The target was a TipAS antibiotic-recognition domain-containing protein from Actinomycetota, and the starting design was a nanobody of 113 residues. All structures and outcomes were computed rather than measured, with each change judged from a model of the complex. Residues are numbered sequentially along each chain, without an antibody numbering scheme.

Target sequence: MKDSEVFEGADDVQQEKWERDLIEKYPESASHVAESKQRMSGWSKEDVVLIQKELAEIDARLVELIDAGVEPEDSRTQDVIADHFRWVSQFWSPNAEAYVALGDMYNESPDFLERFNGIHPKLAPFQRDAMAHYALNALINE

Starting design: QVQLQESGGGLVQPGGSLRLSCAASGTILDIRIMGWYRQAPGKERELVASIVRDRFTKYAESVEGRFTISRDNVKNTLYLQMNSLKPEDTAMYYCRDYGGRSWGQGTQVTVSS

Backbone model:
């Protein structure tokens, strides 16, 4: 999912194109996009502002860990990823496979990759690896 | 849909080794999470090992240090290297494609003294 809808000002045409492009590349995303649109239809502007703030805080915490040389598997990183998982869950309910797929998409989609590289050059691959670890250890039933 | 075929099971003495294979009918590059389960007689199926792509792994405590999961994307094959086998490892072993919810047919591993 593109982050444009949390930044306010993205128009419906841009969002629809992004959603179409996403579903074309990742057909399994169609139900997730539909669920996300339904949930967001009830959100206030205040809700959107809070969601944007939460994401920015997650980004900043991951950058601090990266700069400190902390690994994706570290418990401190995984605490941040748990917050990211809850952040994603406001839009749709990911299972382990879908959460891994989302992390891959951050590194494969030009729009996502541009966003992440604008924050920190190591962020997209770091977060992808941390999300994969989280999926294996927190989302897959033993 | 991906189809999975396990092989490599057999009869082995305690302390021995086996390598299980799971051949996929498509490229496993499109399959992000795969795993091995096992089911002993009268028991529920339990997770043995999981792998994301060819990098991140997780193991059941009972097999950690003895079993190694890996995948070869060129051969479209998932592997389970089983070392230091014990009678308690006796079970039917299944591979799974989490993304497609596919299971293999199973391969029997029997560890008997």
């Amino acid at each position: 999912m593109k982050d444009s809808e949390v930044f306010e000002g993205a128009d419906d045409v841009q969002q629809e194109k992004w959603e179409r492009d996403l579903i074309e590349k990742y057909p399994e995303s169609a139900s997730h996009v539909a669920e996300s649109k339904q949930r967001m239809s009830g959100w206030s502007k205040e809700d959107v502002v809070l969601i944007q703030k939460e994401l920015a805080e997650i980004d900043a915490r991951l950058v601090e860990l990266i700069d400190a040389g902390v690994e994706p598997e570290d418990s401190r990183t995984q605490d941040v990823i748990a917050d990211h998982f809850r952040w994603v869950s406001q839009f749709w309910s990911p299972n382990a496979e879908a959460y891994v797929a989302l992390g891959d998409m951050y590194n494969e989609s030009p729009d996502f990759l541009e966003r992440f590289n604008g924050i920190h050059p190591k962020l997209a691959p770091f977060q992808r690896d941390a999300m994969a670890h989280y999926a294996l250890n927190a989302l897959i039933n033993e | 849909q991906v189809q999975l075929q396990e092989s490599g099971g057999g009869l082995v003495q305690p302390g021995g080794s086996l390598r299980l294979s799971c051949a996929a009918s498509g490229t496993i590059l499109d399959i992000r999470i795969m795993g091995w389960y096992r089911q002993a007689p009268g028991k529920e199926r339990e997770l043995v090992a999981s792998i994301v792509r060819d990098r991140f792994t997780k193991y059941a405590e009972s097999v950690e240090g003895r079993f190694t999961i890996s995948r070869d994307n060129v051969k479209n094959t998932l592997y389970l290297q089983m070392n230091s086998l014990k009678p308690e490892d006796t079970a039917m072993y299944y591979c799974r494609d989490y993304g497609g919810r596919s299971w293999g047919q199973g391969t029997q591993v029997t560890v008997s003294s």

The nanobody sat against a mostly helical surface. In CDR1, R32 formed a salt bridge with target D104 and lay against V100 and A101, while I33 contacted target A96, E97, V100 and I140. In CDR2, V52 met target V100, A132 and L136, F56 covered target E73, D129 and A132, and K58 rested on target L136 and N137. Binder R53 also paired with D104 and, like binder R55, lay near the target's positively charged R128. In CDR3, Y98 leaned on target I140.

## Candidate 1

The combination V52→K/F56→L/Y98→F was predicted to bind far worse than the starting design. The model could not place it reliably, so its contacts were unknown. A lysine among target V100, A132 and L136 could have buried a charge on a nonpolar surface, but the effects of the three changes could not be separated.

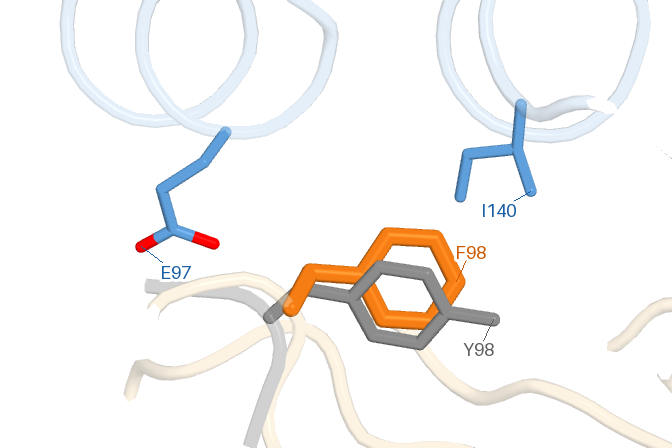
Y98→F laid onto the earlier pose near target E97 and I140, with the old side chain gray, the new one orange and target residues blue. Only one of the repeated predictions is pictured each time, with dashes for its possible hydrogen bonds; only those that persist from model to model count as bonds in the text.

## Candidate 2

F56→Y was predicted to be tolerated, with no clear gain. The tyrosine stayed against target D129 and A132 and added a hydrogen bond to D129, but the contact with target E73 disappeared, as did that between binder K58 and target N137. These effects may have offset one another, and the starting design was retained.

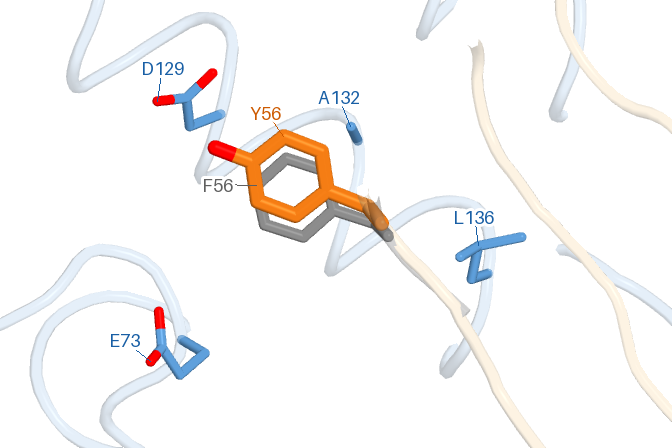
F56→Y beside target E73, D129, A132 and L136.

## Candidate 3

R32→S/R53→S/Y98→R was expected to reduce affinity sharply and was set aside. No dependable pose emerged. The serines removed both arginines that had paired with target D104, and the third change took away the ring beside target I140. Any of these losses could have contributed.

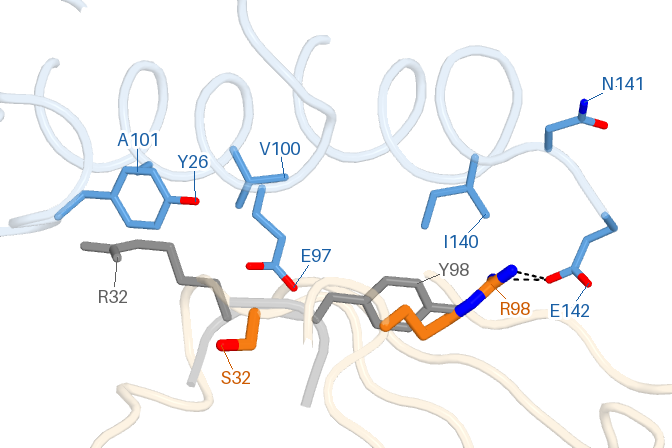
R32→S and Y98→R with target residues including E97, V100, A101 and I140.

## Candidate 4

With I33→F, predicted binding was about the same, and the change was not kept. Phenylalanine preserved the contacts with target A96, E97, V100 and I140 and reached L136, while binder R53 gained contact with target R128. However, the backbone hydrogen bond from position 33 to target E97 was lost. The site apparently had room for a larger hydrophobic group without rewarding it.

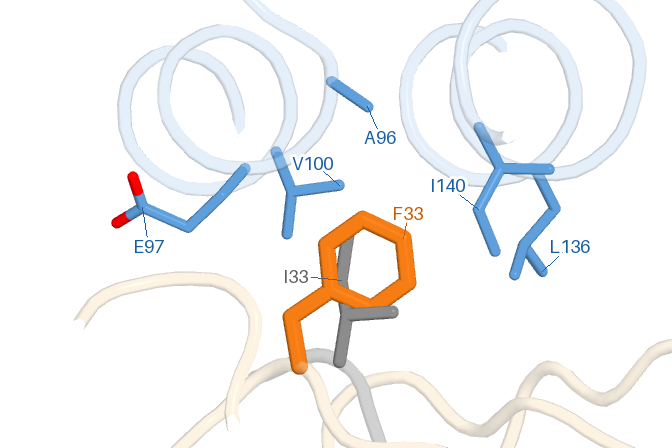
I33→F among target A96, E97, V100, L136 and I140.

## Candidate 5

R53→N was predicted to improve binding, and this became the best design so far. The arginine had formed a salt bridge with target D104 while lying close to target R128, whereas the asparagine only grazed V100 and D104. Relief of repulsion between the two arginines plausibly outweighed the lost salt bridge, especially as binder R32 was also available to pair with D104.

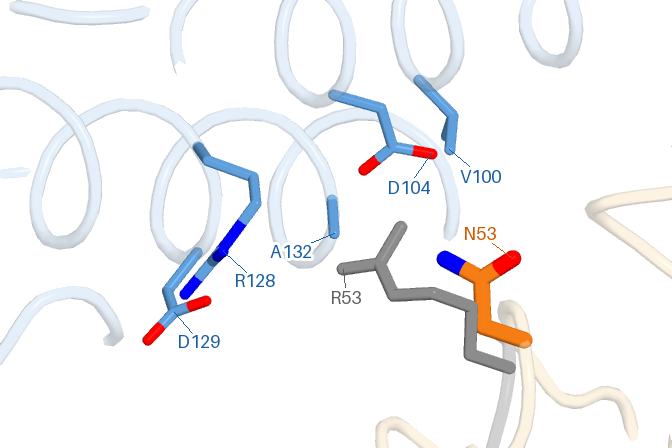
R53→N near target V100, D104, R128, D129 and A132.

## Candidate 6

Added to the N53 design, K58→G was predicted to be severely damaging. The lysine had only light contact with target L136 and N137, yet the variant had no reliable pose. Those contacts did not explain so large an effect. The flexibility of glycine may have loosened the strand at the end of CDR2.

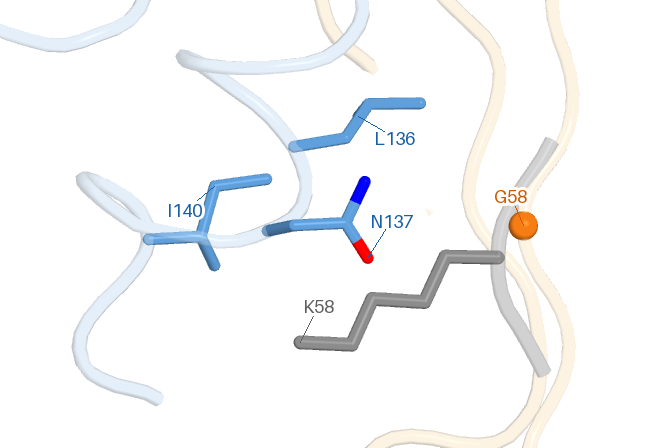
K58→G beside target L136, N137 and I140.

## Candidate 7

R55→K was expected to leave affinity essentially unchanged and was not adopted. The arginine had been close to target R128 and had formed a salt bridge with target D129, while the lysine merely brushed D129. An attraction and a repulsion seem to have been given up together.

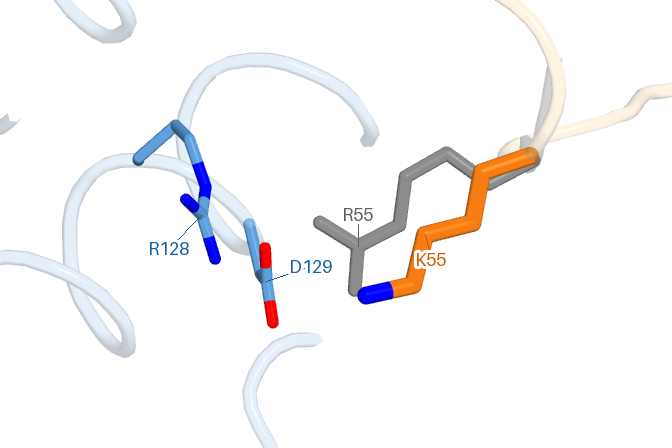
R55→K beside target R128 and D129.

## Candidate 8

The F56→V variant was expected to be a much stronger binder, and V56 joined N53 in the best design so far. Valine kept the contacts with target D129 and A132 and added H133, while binder R55 came against target R128. A compact, branched side chain may have let CDR2 settle closer to this helix than the aromatic ring had allowed.

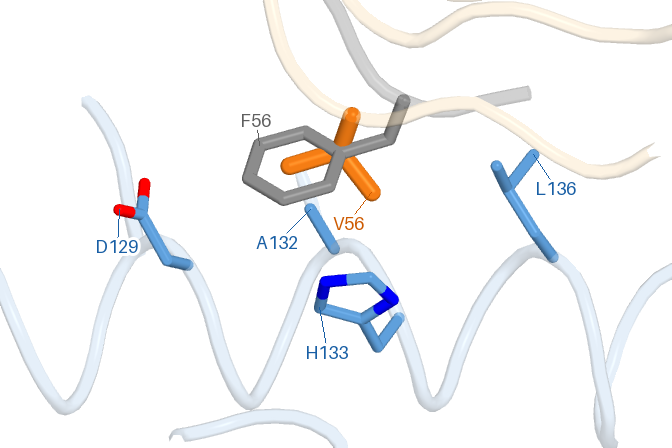
F56→V with target D129, A132, H133 and L136.

## Candidate 9

K58→L was predicted to impair binding, so lysine stayed. Both side chains lay against target L136, leaving the difference unexplained by contacts. Lysine may have suited this position because it combines a long nonpolar stem with a tip that can remain in water.

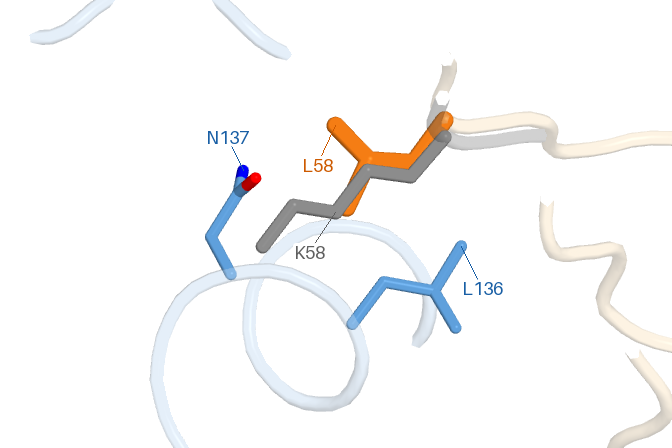
K58→L next to target L136 and N137.

## Candidate 10

R32→Y/V56→A/Y98→E was predicted to bind much worse than the best design so far. Y32 retained contact with target E97, V100 and A101 but could not form the salt bridge to D104. A56 lost the packing against target D129 and H133 and only skimmed A132 and L136. E98 still met target I140, now placing a charge beside a hydrophobic residue. Each was a plausible cost, though none was tested alone.

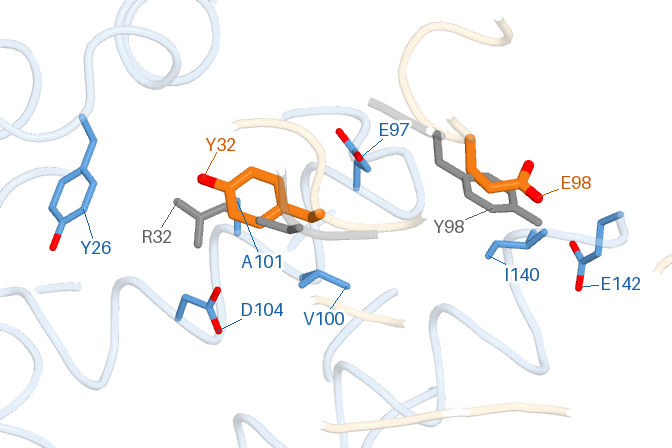
R32→Y and Y98→E with target residues including E97, V100, D104 and I140.

## Candidate 11

Together, R55→N/G99→K/R101→G were expected to enhance affinity, and all three were carried forward with N53 and V56. N55 made no persistent target contact, giving up both the salt bridge to D129 and the proximity to R128. Where G99 had scarcely reached target E97, K99 lay against it and formed a salt bridge with target E28. Binder position 101 had no lasting contact before or after. Elsewhere, binder R32 gained packing against target D104, and V56 lost its contact with target D129.

Moving positive charge away from R128 and toward an acidic patch offered a reasonable explanation, but no single change could be credited.

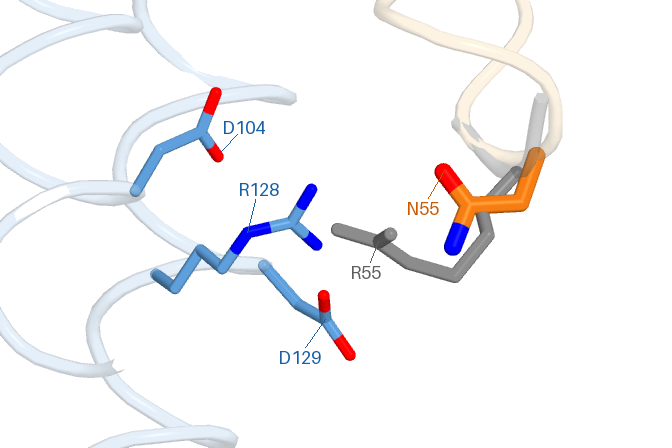
R55→N near target D104, R128 and D129.

## Candidate 12

V56→P was predicted to impair binding greatly. Valine had rested on target A132 and H133, whereas proline hardly reached H133, and the nanobody shifted. Binder R32 lost its backbone hydrogen bond to target E97 and its packing on V100 and A101, and now paired with D129 close to R128. Binder I33 gained contact with target L136. Proline restricts the backbone and lacks an amide hydrogen, so it may have distorted CDR2 enough to displace CDR1 as well.

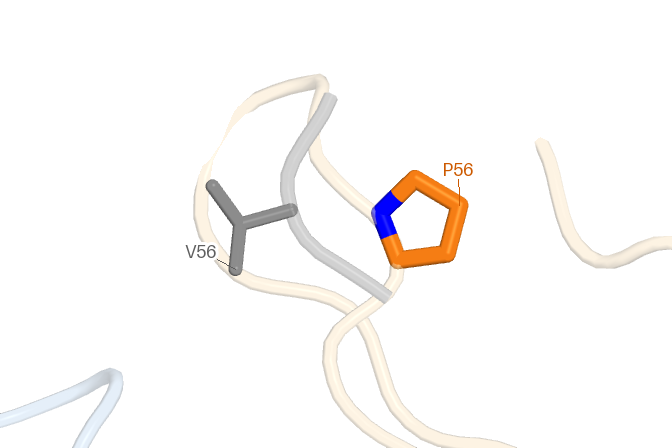
V56→P with the old binder laid onto the new pose and no target residue close enough to be drawn.

## Candidate 13

The V56→Q variant was expected to be a weaker binder, and valine was retained. Glutamine kept contact with target A132 and formed hydrogen bonds to E73 and the backbone of D129, but lost H133. The new bonds probably did not repay the cost of immobilizing a flexible polar side chain and removing its surrounding water.

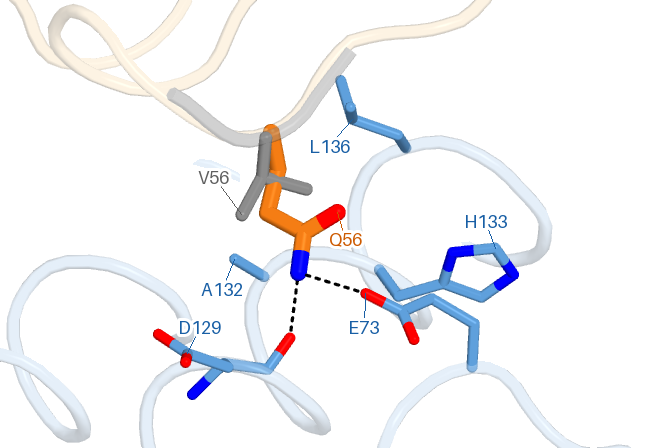
V56→Q among target E73, D129, A132, H133 and L136.

## Candidate 14

I31→Q/I51→V/V56→L was predicted to be highly damaging. Binder I31 and I51 had made only marginal contact with target E97 and L136, respectively, and the variant could not be positioned with confidence. Leucine may have fitted poorly against target A132 and H133, or the isoleucines may have supported the loops from within. Both candidates containing L56 carried other changes, so leucine could not be singled out.

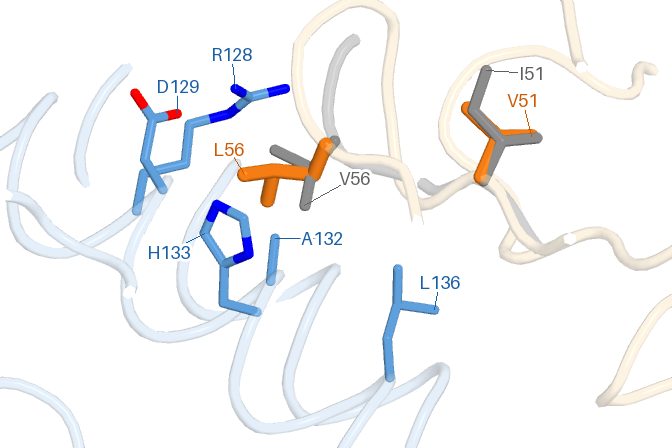
V56→L and I51→V laid onto the earlier pose near target R128, D129, A132, H133 and L136.

## Candidate 15

D30→A was expected to reduce affinity and was not kept. Both residues made only glancing contact with target E97, and binder K58 gained a hydrogen bond to target N137. The contacts did not account for the result, although aspartate might have helped to shape CDR1.

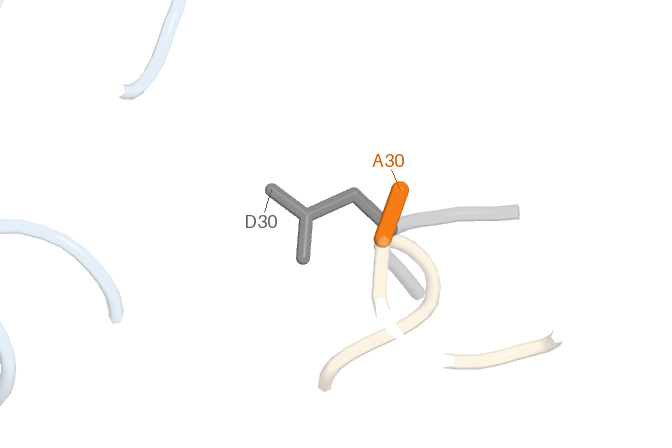
D30→A, with no target residue near enough to be drawn.

## Final design

The best design overall was candidate 11, which carried R53→N/R55→N/F56→V/G99→K/R101→G. It was predicted to bind far better than the starting design, with a confidently modelled interface.

Final sequence: QVQLQESGGGLVQPGGSLRLSCAASGTILDIRIMGWYRQAPGKERELVASIVNDNVTKYAESVEGRFTISRDNVKNTLYLQMNSLKPEDTAMYYCRDYKGGSWGQGTQVTVSS

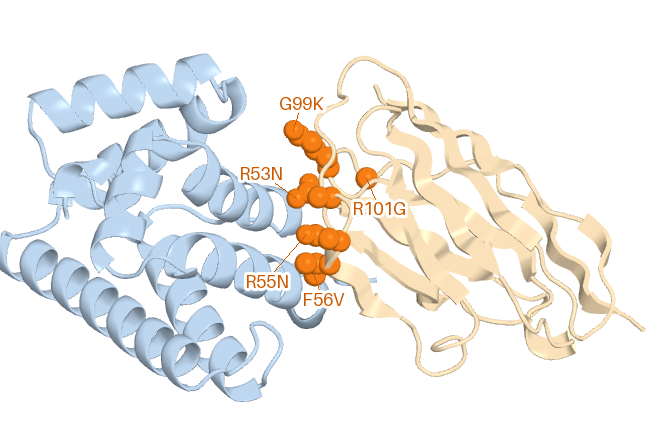
The final complex, with the target pale blue, the binder pale orange and side chains that differ from the start as orange spheres.

## What the predictions favored

The predictions favored a hydrophobic center flanked by complementary charges. Binder I33, V52 and Y98 covered the target surface formed by A96, V100, A132, L136 and I140, and position 33 also accepted phenylalanine. Binder R32 and K99 supplied positive charges for target D104 and E28, respectively, although neither position was changed alone. Framework residues Y37 and L47 added contact with target E142.

In CDR2, neutral asparagine was preferred to arginine at position 53, near target R128, and it formed a hydrogen bond to target D104 in the final model. Support for N55 came only from a combined change. Position 56 favored compact, nonpolar valine against target A132 and H133, and position 58 favored lysine alongside target L136.

The predictions argued against aromatic rings, glutamine or proline at binder position 56, glycine or leucine at 58, and alanine at 30. They also disfavored the combinations that replaced R32 and Y98 or put a charge at 52. At position 56, a close fit appeared to matter more than additional hydrogen bonds.